Mutating a minibinder against an FeS cluster biogenesis protein

The target is a bacterial FeS cluster biogenesis domain-containing protein.

Target sequence: MKQKQIFEITDNAAKQIIKSSESTDSKDWPLRIAVNVSEDGKFNYLMGFDQSKEEDLRLKINSVEIIISPDSMIHLKNCKLDFVELDKGKGTREFIFLNPNDPAYTPPDDSLDENITHDL

Starting binder: SSEEMSKQDLMIYFLMNMAAVGKEELEEEGVKIPAELYRVPGEPSEEEAKAALREYYEFMEKNEKKLRKAFKKVGMEDDFDELIRLFKEALSQ

Folding the sequences together gives this model.
């Protein structure tokens, strides 16, 4: 088993990011990953090719160069970026953030509903 | 897990801790993180990773008093001690 990464990009996501970089002529631009947390605690994710800033975290993961601002870094620990089919029957794929810091996150393999009732 | 953090992950962990303390708290203590430390090596050889990690450690040593004060102000002094310990351990390998 490989070491757990603080931020992970799956092969599916990396392939799609590289494809998008080529198709939009953005090969010279790293991918910005951002998280904006609303006042009600909702996580809003943004992805886009962008020019790096001095204080952006800059790293290369799975052949993808990414940048993350300090304001977003604190919300992305142990996050995994994947590219999966969510719309059954259409075969379309979307980027998803598997992020344990996000209150709305439900782990994909173990989504137990803990609505415990007192039936007595 | 039973797995150790890689040297690359330790450099990312450093930056996440600095972001958690906050730019304003660090600046109040007179600490500015050098721009080169935000550039984590992408696919370093073992030798390159160790050399890069040493730069982060040397920055922490040089600024230890200021950093400790900033971390303490936000309740993260234990996190600072862990950061130092992990870097020492990784550099001894």
């Amino acid at each position: 088993m490989k070491q757990k990464q603080i931020f992970e990009i799956t092969d599916n996501a990396a392939k799609q990011i590289i494809k998008s970089s080529e198709s939009t002529d953005s090969k010279d631009w790293p991918l910005r990953i951002a998280v904006n947390v609303s006042e009600d605690g909702k996580f809003n994710y943004l992805m886009g090719f962008d020019q790096s800033k001095e204080e952006d975290l800059r790293l290369k993961i799975n052949s993808v160069e990414i940048i993350i601002s300090p304001d977003s870094m604190i919300h992305l620990k142990n996050c995994k970026l994947d590219f999966v089919e969510l719309d059954k029957g259409k075969g379309t794929r979307e980027f998803i953030f598997l992020n344990p810091n996000d209150p709305a996150y439900t782990p994909p393999d173990d989504s137990l509903d803990e609505n415990i009732t007192h039936d007595l | 897990s039973s797995e150790e953090m890689s040297k690359q992950d330790l450099m990312i962990y450093f930056l996440m801790n600095m972001a958690a303390v906050g730019k304003e708290e660090l600046e109040e203590e007179g600490v500015k993180i050098p721009a080169e430390l935000y550039r984590v090596p992408g696919e370093p050889s073992e030798e390159e990773a160790k050399a890069a990690l040493r730069e982060y450690y040397e920055f922490m040593e040089k600024n230890e008093k200021k950093l400790r004060k900033a971390f303490k102000k936000v309740g993260m002094e234990d996190d600072f001690d862990e950061l130092i310990r992990l870097f020492k351990e990784a550099l001894s390998q």

Every structure and outcome here comes from computational prediction, with nothing measured in an assay.

1. Do D9Y, M16V and K32H hurt or help binding to the target? Prediction: They hurt, badly. In the starting binder, Asp9 and Met16 on the first helix both lie against target Ile6, Met16 also reaches target Lys77, and loop residue Lys32 grazes target Glu54. The variant has no reliable pose, so its new contacts are unknown. Valine may be too short to replace methionine, but any of the mutations could be responsible. The starting design remains the incumbent.

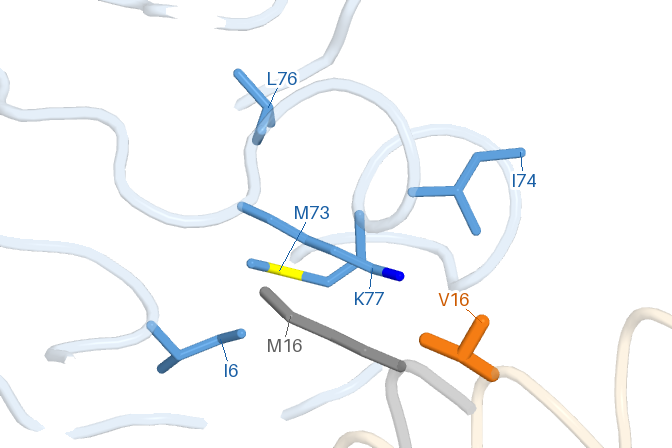
M16V is shown near target Ile6, Met73 and Lys77, with the old side chain gray, the new one orange and target residues blue. The close-ups each come from a single predicted structure, whose polar contacts are dashed; the text counts only contacts that most of the models share.

2. What's the likely effect of K32R with V40D? Prediction: Likely a large loss in binding. Binder Val40 sits in a loop, resting on target Leu57 and forming a backbone hydrogen bond with Arg58 on the same target strand. The variant cannot be placed with confidence. K32R preserves a charge, so the likelier culprit is V40D, which would put a carboxylate beside a hydrophobic side chain.

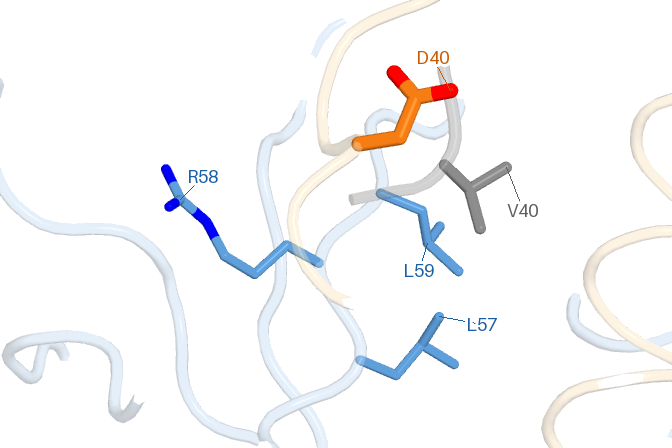
V40D is laid onto the earlier design's pose beside target Leu57, Arg58 and Leu59.

3. Do S2L and Y38R reduce the binder's affinity for the target? Prediction: No, affinity seems to increase. In the binder's loop, Tyr38 lay against target Glu55 and Asp56. Arg38 keeps the backbone hydrogen bond to target Arg58, leans on Leu57, and engages Glu54 through both a salt bridge and a hydrogen bond to its backbone. Binder Val40 also gains contact with target Leu59, while binder Asp9 eases away from target Ile6. A long, positive side chain suits this acidic stretch and probably explains the gain, since binder position 2 has no steady contact before or after. Both mutations carry forward in the new incumbent.

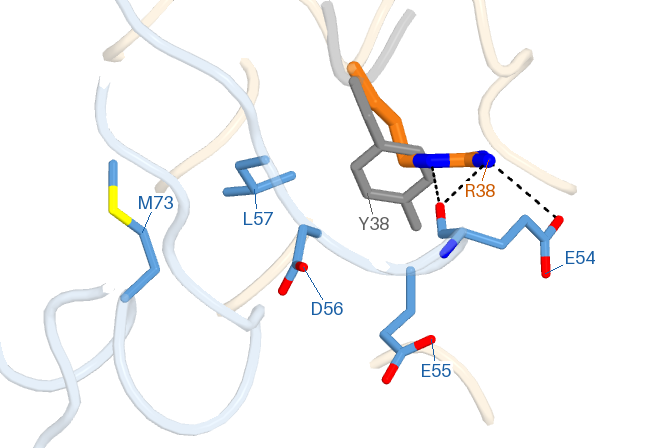
Y38R is shown with target Glu54, Glu55, Asp56 and Leu57.

4. Are E4K, D9E and R38E likely to strengthen binding? Prediction: No, they probably weaken it severely. The incumbent's Glu4 makes a backbone hydrogen bond with target Gln3, and its Asp9 only brushes target Lys4, Gln5 and Ile6. No dependable pose emerges for the variant. R38E would turn the salt bridge with target Glu54 into a meeting of negative charges, a plausible cause, though the other mutations may contribute.

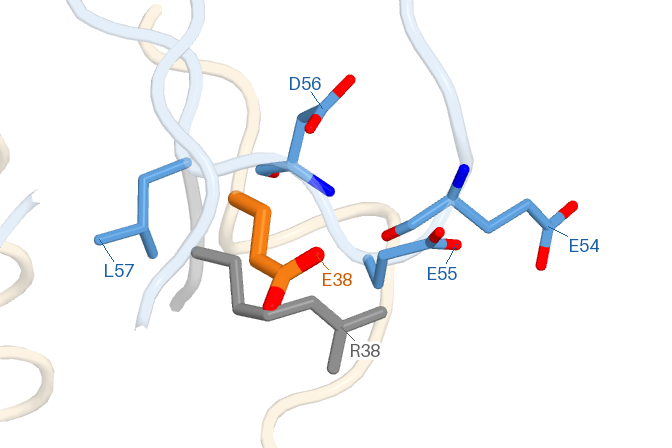
R38E appears beside target Glu54, Glu55, Asp56 and Leu57.

5. What happens to affinity when M16L, G22E and R38I are introduced into the binder? Prediction: Affinity falls sharply. In the incumbent, Met16 nestles among target Ile6, Met73 and Lys77, while loop residue Gly22 has no stable partner. The variant's placement is uncertain. Isoleucine cannot reproduce the Arg38 salt bridge, and branched leucine may fit poorly where flexible methionine sat.

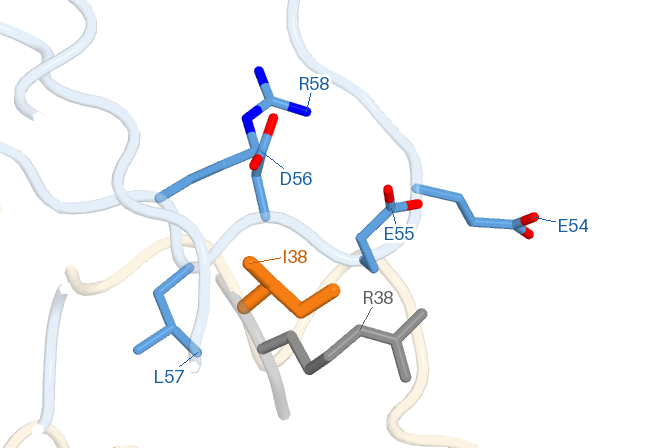
R38I is shown along the target stretch from Glu54 to Arg58.

6. Would M16I with K32H be a step backward for this binder? Prediction: Yes, binding worsens greatly. Binder Ile16 still touches target Ile6, Met73 and Lys77, as methionine did. His32 gives up the faint contact with target Glu54, binder Arg38 slips off target Leu57, and binder Glu3 picks up target Lys2. These modest shifts do not readily explain so large a drop.

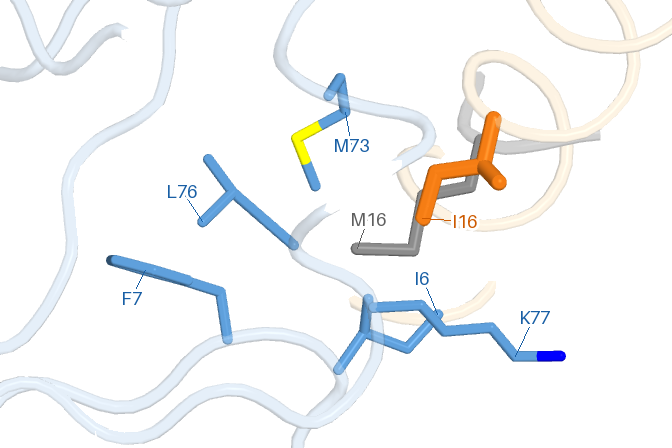
M16I is shown among target Ile6, Phe7, Met73, Leu76 and Lys77.

7. Do R38N and G42S hurt or help binding? Prediction: They hurt, by a wide margin. Binder Asn38 keeps the hydrogen bonds to the backbones of target Glu54 and Arg58, but loses the salt bridge and rests on Asp56 instead of Leu57. In the same loop, Ser42 settles against target Lys60 and Ala35 meets target Glu54, while Val40 loses target Leu59. This suggests that hydrogen bonds alone cannot replace arginine's charge and reach, although G42S may share the blame.

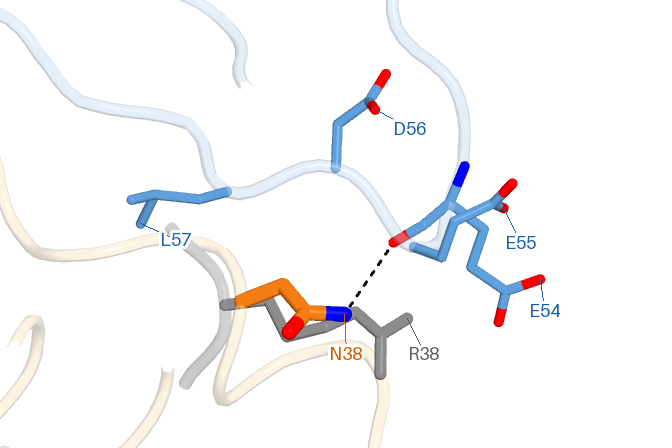
R38N is drawn with target Glu54, Glu55, Asp56 and Leu57.

8. What's the likely effect of D9N with R38I? Prediction: Likely a steep loss in binding. D9N removes a charge from a helix residue that only skims the target's N-terminal loop. R38I removes the binder side chain that pairs with target Glu54. With no trustworthy pose the cause is uncertain, but the result fits the idea that a hydrophobic side chain is not enough at position 38.

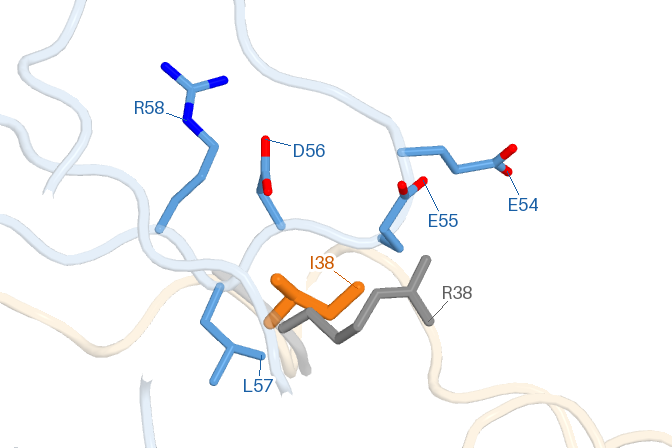
R38I appears with target Glu54, Glu55, Asp56, Leu57 and Arg58.

9. Do E4D, D9G and R38V reduce the binder's affinity? Prediction: Yes, affinity seems to decrease a great deal. The variant finds no convincing position on the target. Valine, like isoleucine, offers no positive charge to target Glu54. Glycine could also loosen the binder's first helix near target Ile6, and it is unclear whether binder Asp4 would keep the hydrogen bond with target Gln3.

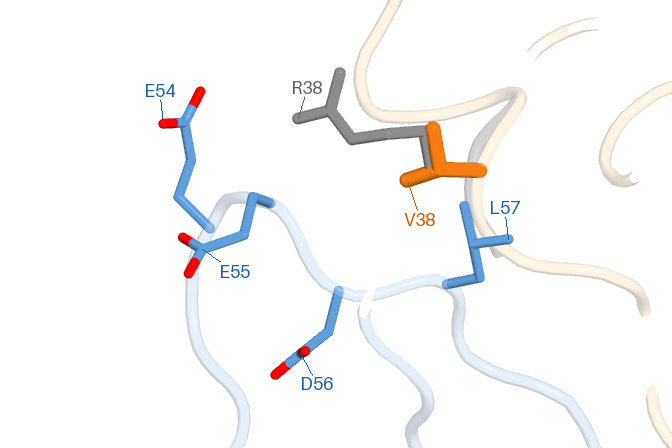
R38V is overlaid on the earlier design's pose near target Glu54, Glu55, Asp56 and Leu57.

10. Are I12M and E43R likely to strengthen binding? Prediction: No, they probably weaken it considerably. Ile12, on the binder's first helix, fits against target Ile6 and Leu59, and loop residue Glu43 hydrogen-bonds to target Ser63. The variant's contacts cannot be read reliably. Methionine stays hydrophobic but changes the shape, while arginine reverses a charge and may break the hydrogen bond, so either could matter.

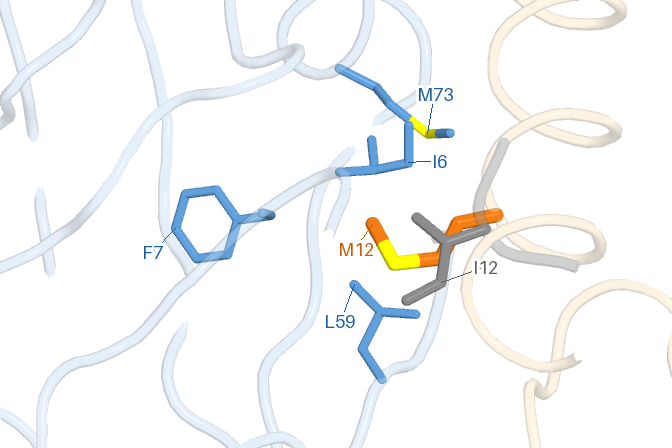
I12M is shown among target Ile6, Phe7, Leu59 and Met73.

11. What happens to affinity when M16E, A20Y and E43R are introduced? Prediction: Affinity falls a long way. No clear binding pose remains. M16E would push a charge against target Ile6 and Met73, and A20Y adds a large ring where the binder's alanine just reaches target Ile74. E43R again puts the hydrogen bond to target Ser63 at risk. Their separate costs are unknown.

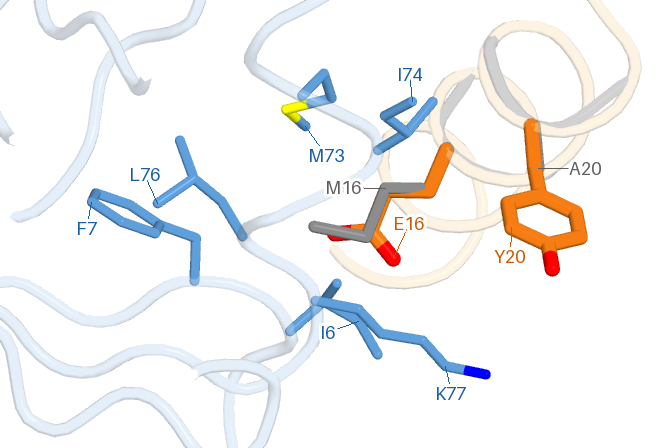
M16E and A20Y are laid onto the earlier design's pose near target Ile6, Met73, Ile74 and Lys77.

12. Would E4H, Y13F and R39P be a step backward? Prediction: Yes, binding worsens markedly. In the incumbent, Glu4 bonds to target Gln3, Tyr13 lies on target Ile6, and Arg39 rests against target Arg58 despite their like charges. The variant has no settled pose. Proline would remove that repulsion, but it may also distort the loop between binder Arg38 and Val40, whose backbones pair with the target strand.

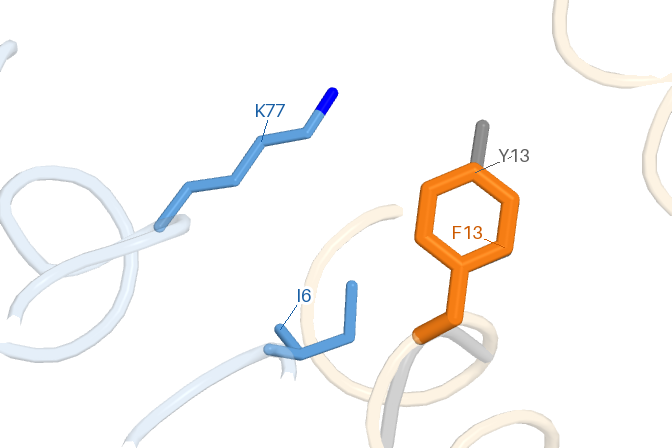
Y13F is overlaid on the earlier design's pose beside target Ile6 and Lys77.

13. Do M5R and A19Y hurt or help binding? Prediction: They hurt, heavily. Binder Met5, in the loop before the first helix, contacts target Ile6, and Ala19 on that helix sits against target Pro70. The new complex is too uncertain to inspect. Tyrosine may be too bulky for a spot that alanine fills, and arginine is probably a poorer partner for isoleucine than methionine is.

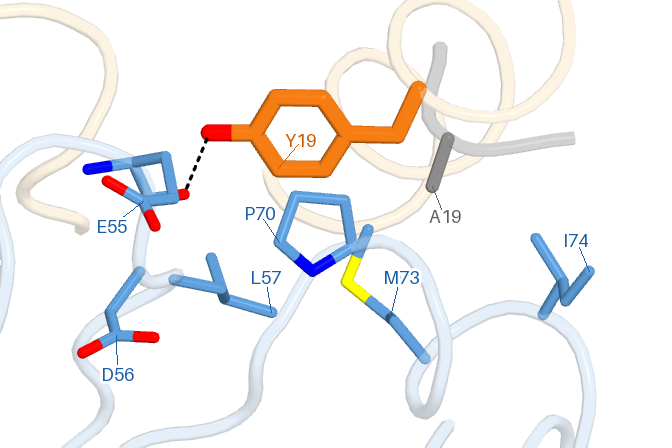
A19Y is drawn with target Leu57, Pro70, Met73 and Ile74.

14. What's the likely effect of L2H, D9N and Y13N? Prediction: Likely a major loss in binding. Binder Leu2 has no lasting target contact and Asp9 only light ones, whereas Tyr13 lies against target Ile6. The variant cannot be positioned reliably. Replacing that aromatic ring with a small polar side chain may cost hydrophobic contact, and the asparagines could also weaken the helix.

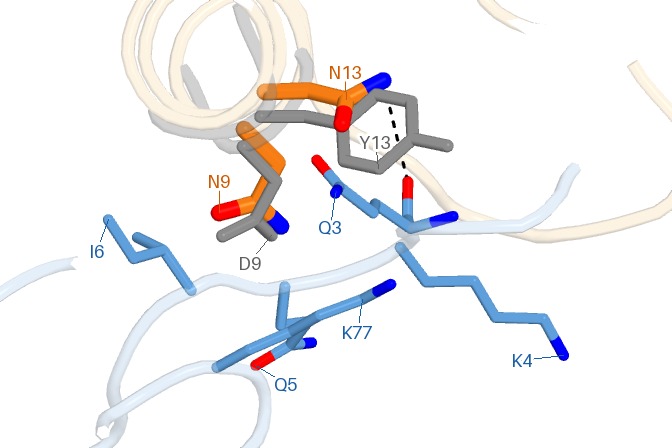
D9N and Y13N are shown with target Gln3, Lys4, Gln5, Ile6 and Lys77.

15. Do R38I and G42P reduce the binder's affinity? Prediction: Yes, affinity seems to decrease drastically. As with the earlier R38I variants, no credible pose appears, and isoleucine cannot form the salt bridge with target Glu54. Binder Gly42 lightly touches target Lys60, and a rigid proline there may further disturb the loop's path along the strand.

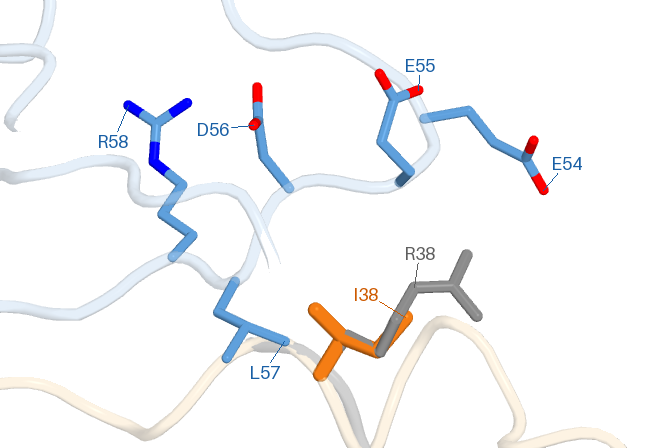
R38I is laid onto the earlier design's pose beside target residues Glu54 through Arg58.

16. Are M11Q, K32E and A35R likely to strengthen binding? Prediction: Yes, likely. Binder Ala35 had no steady partner, but Arg35 forms a salt bridge with target Glu54, alongside binder Arg38. Glu32 drops lysine's glancing contact with that residue, and helix position 11 has no regular contact either way. Elsewhere, binder Asp9 returns to target Ile6, Arg39 gains a salt bridge with target Glu65, and Val40 adds a backbone hydrogen bond with target Lys60. A35R is the most direct explanation, though it is not tested alone. All three mutations carry forward.

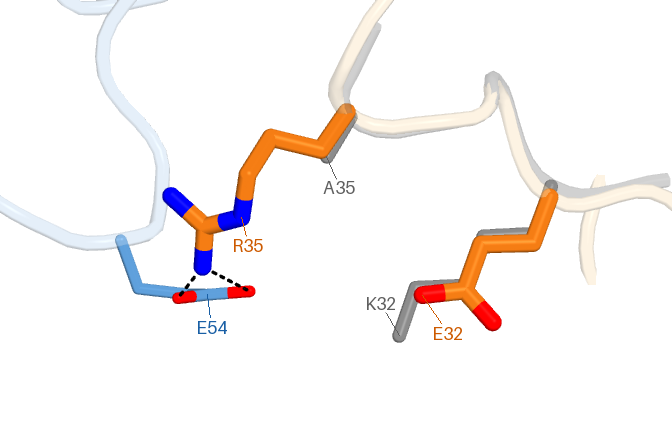
A35R and K32E are shown with target Glu54.

The best design overall is variant 16, which carries S2L, M11Q, K32E, A35R and Y38R. It is predicted to bind far better than the starting design, and its interface is modelled with confidence.

Final binder: SLEEMSKQDLQIYFLMNMAAVGKEELEEEGVEIPRELRRVPGEPSEEEAKAALREYYEFMEKNEKKLRKAFKKVGMEDDFDELIRLFKEALSQ

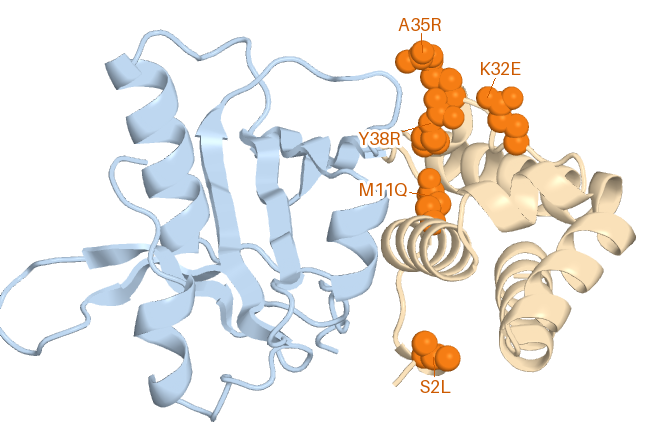
The final complex is shown with the target pale blue, the binder pale orange and the side chains that differ from the start as orange spheres.

So what does this target want? The predictions favor long, positive side chains within reach of target Glu54, supplied here by binder Arg35 and Arg38. They also favor a loop whose backbone can pair with the target strand, with binder Arg38 bonding to target Arg58, and Val40 to target Arg58 and Lys60. Along that loop, the small hydrophobic Val40 covers target Leu59, and Arg39 pairs with target Glu65.

On the binder's first helix, the predictions favor keeping a largely hydrophobic face. Ile12, Tyr13 and Met16 gather around target Ile6, Leu15 meets target Leu57, and little Ala19 fits against target Pro70. Binder Gln8 and Asp9 add hydrogen bonds to the backbones of target Lys60 and Ile6, respectively.

The predictions argue against acidic or shorter neutral replacements for Arg38, a negative charge at binder position 40, prolines in that loop, bulky rings at 19 or 20, and even conservative swaps of Ile12 or Met16. Each of those mutations comes bundled with others, so these cautions are inferences, best supported at positions 16 and 38, where several different replacements accompany large predicted losses.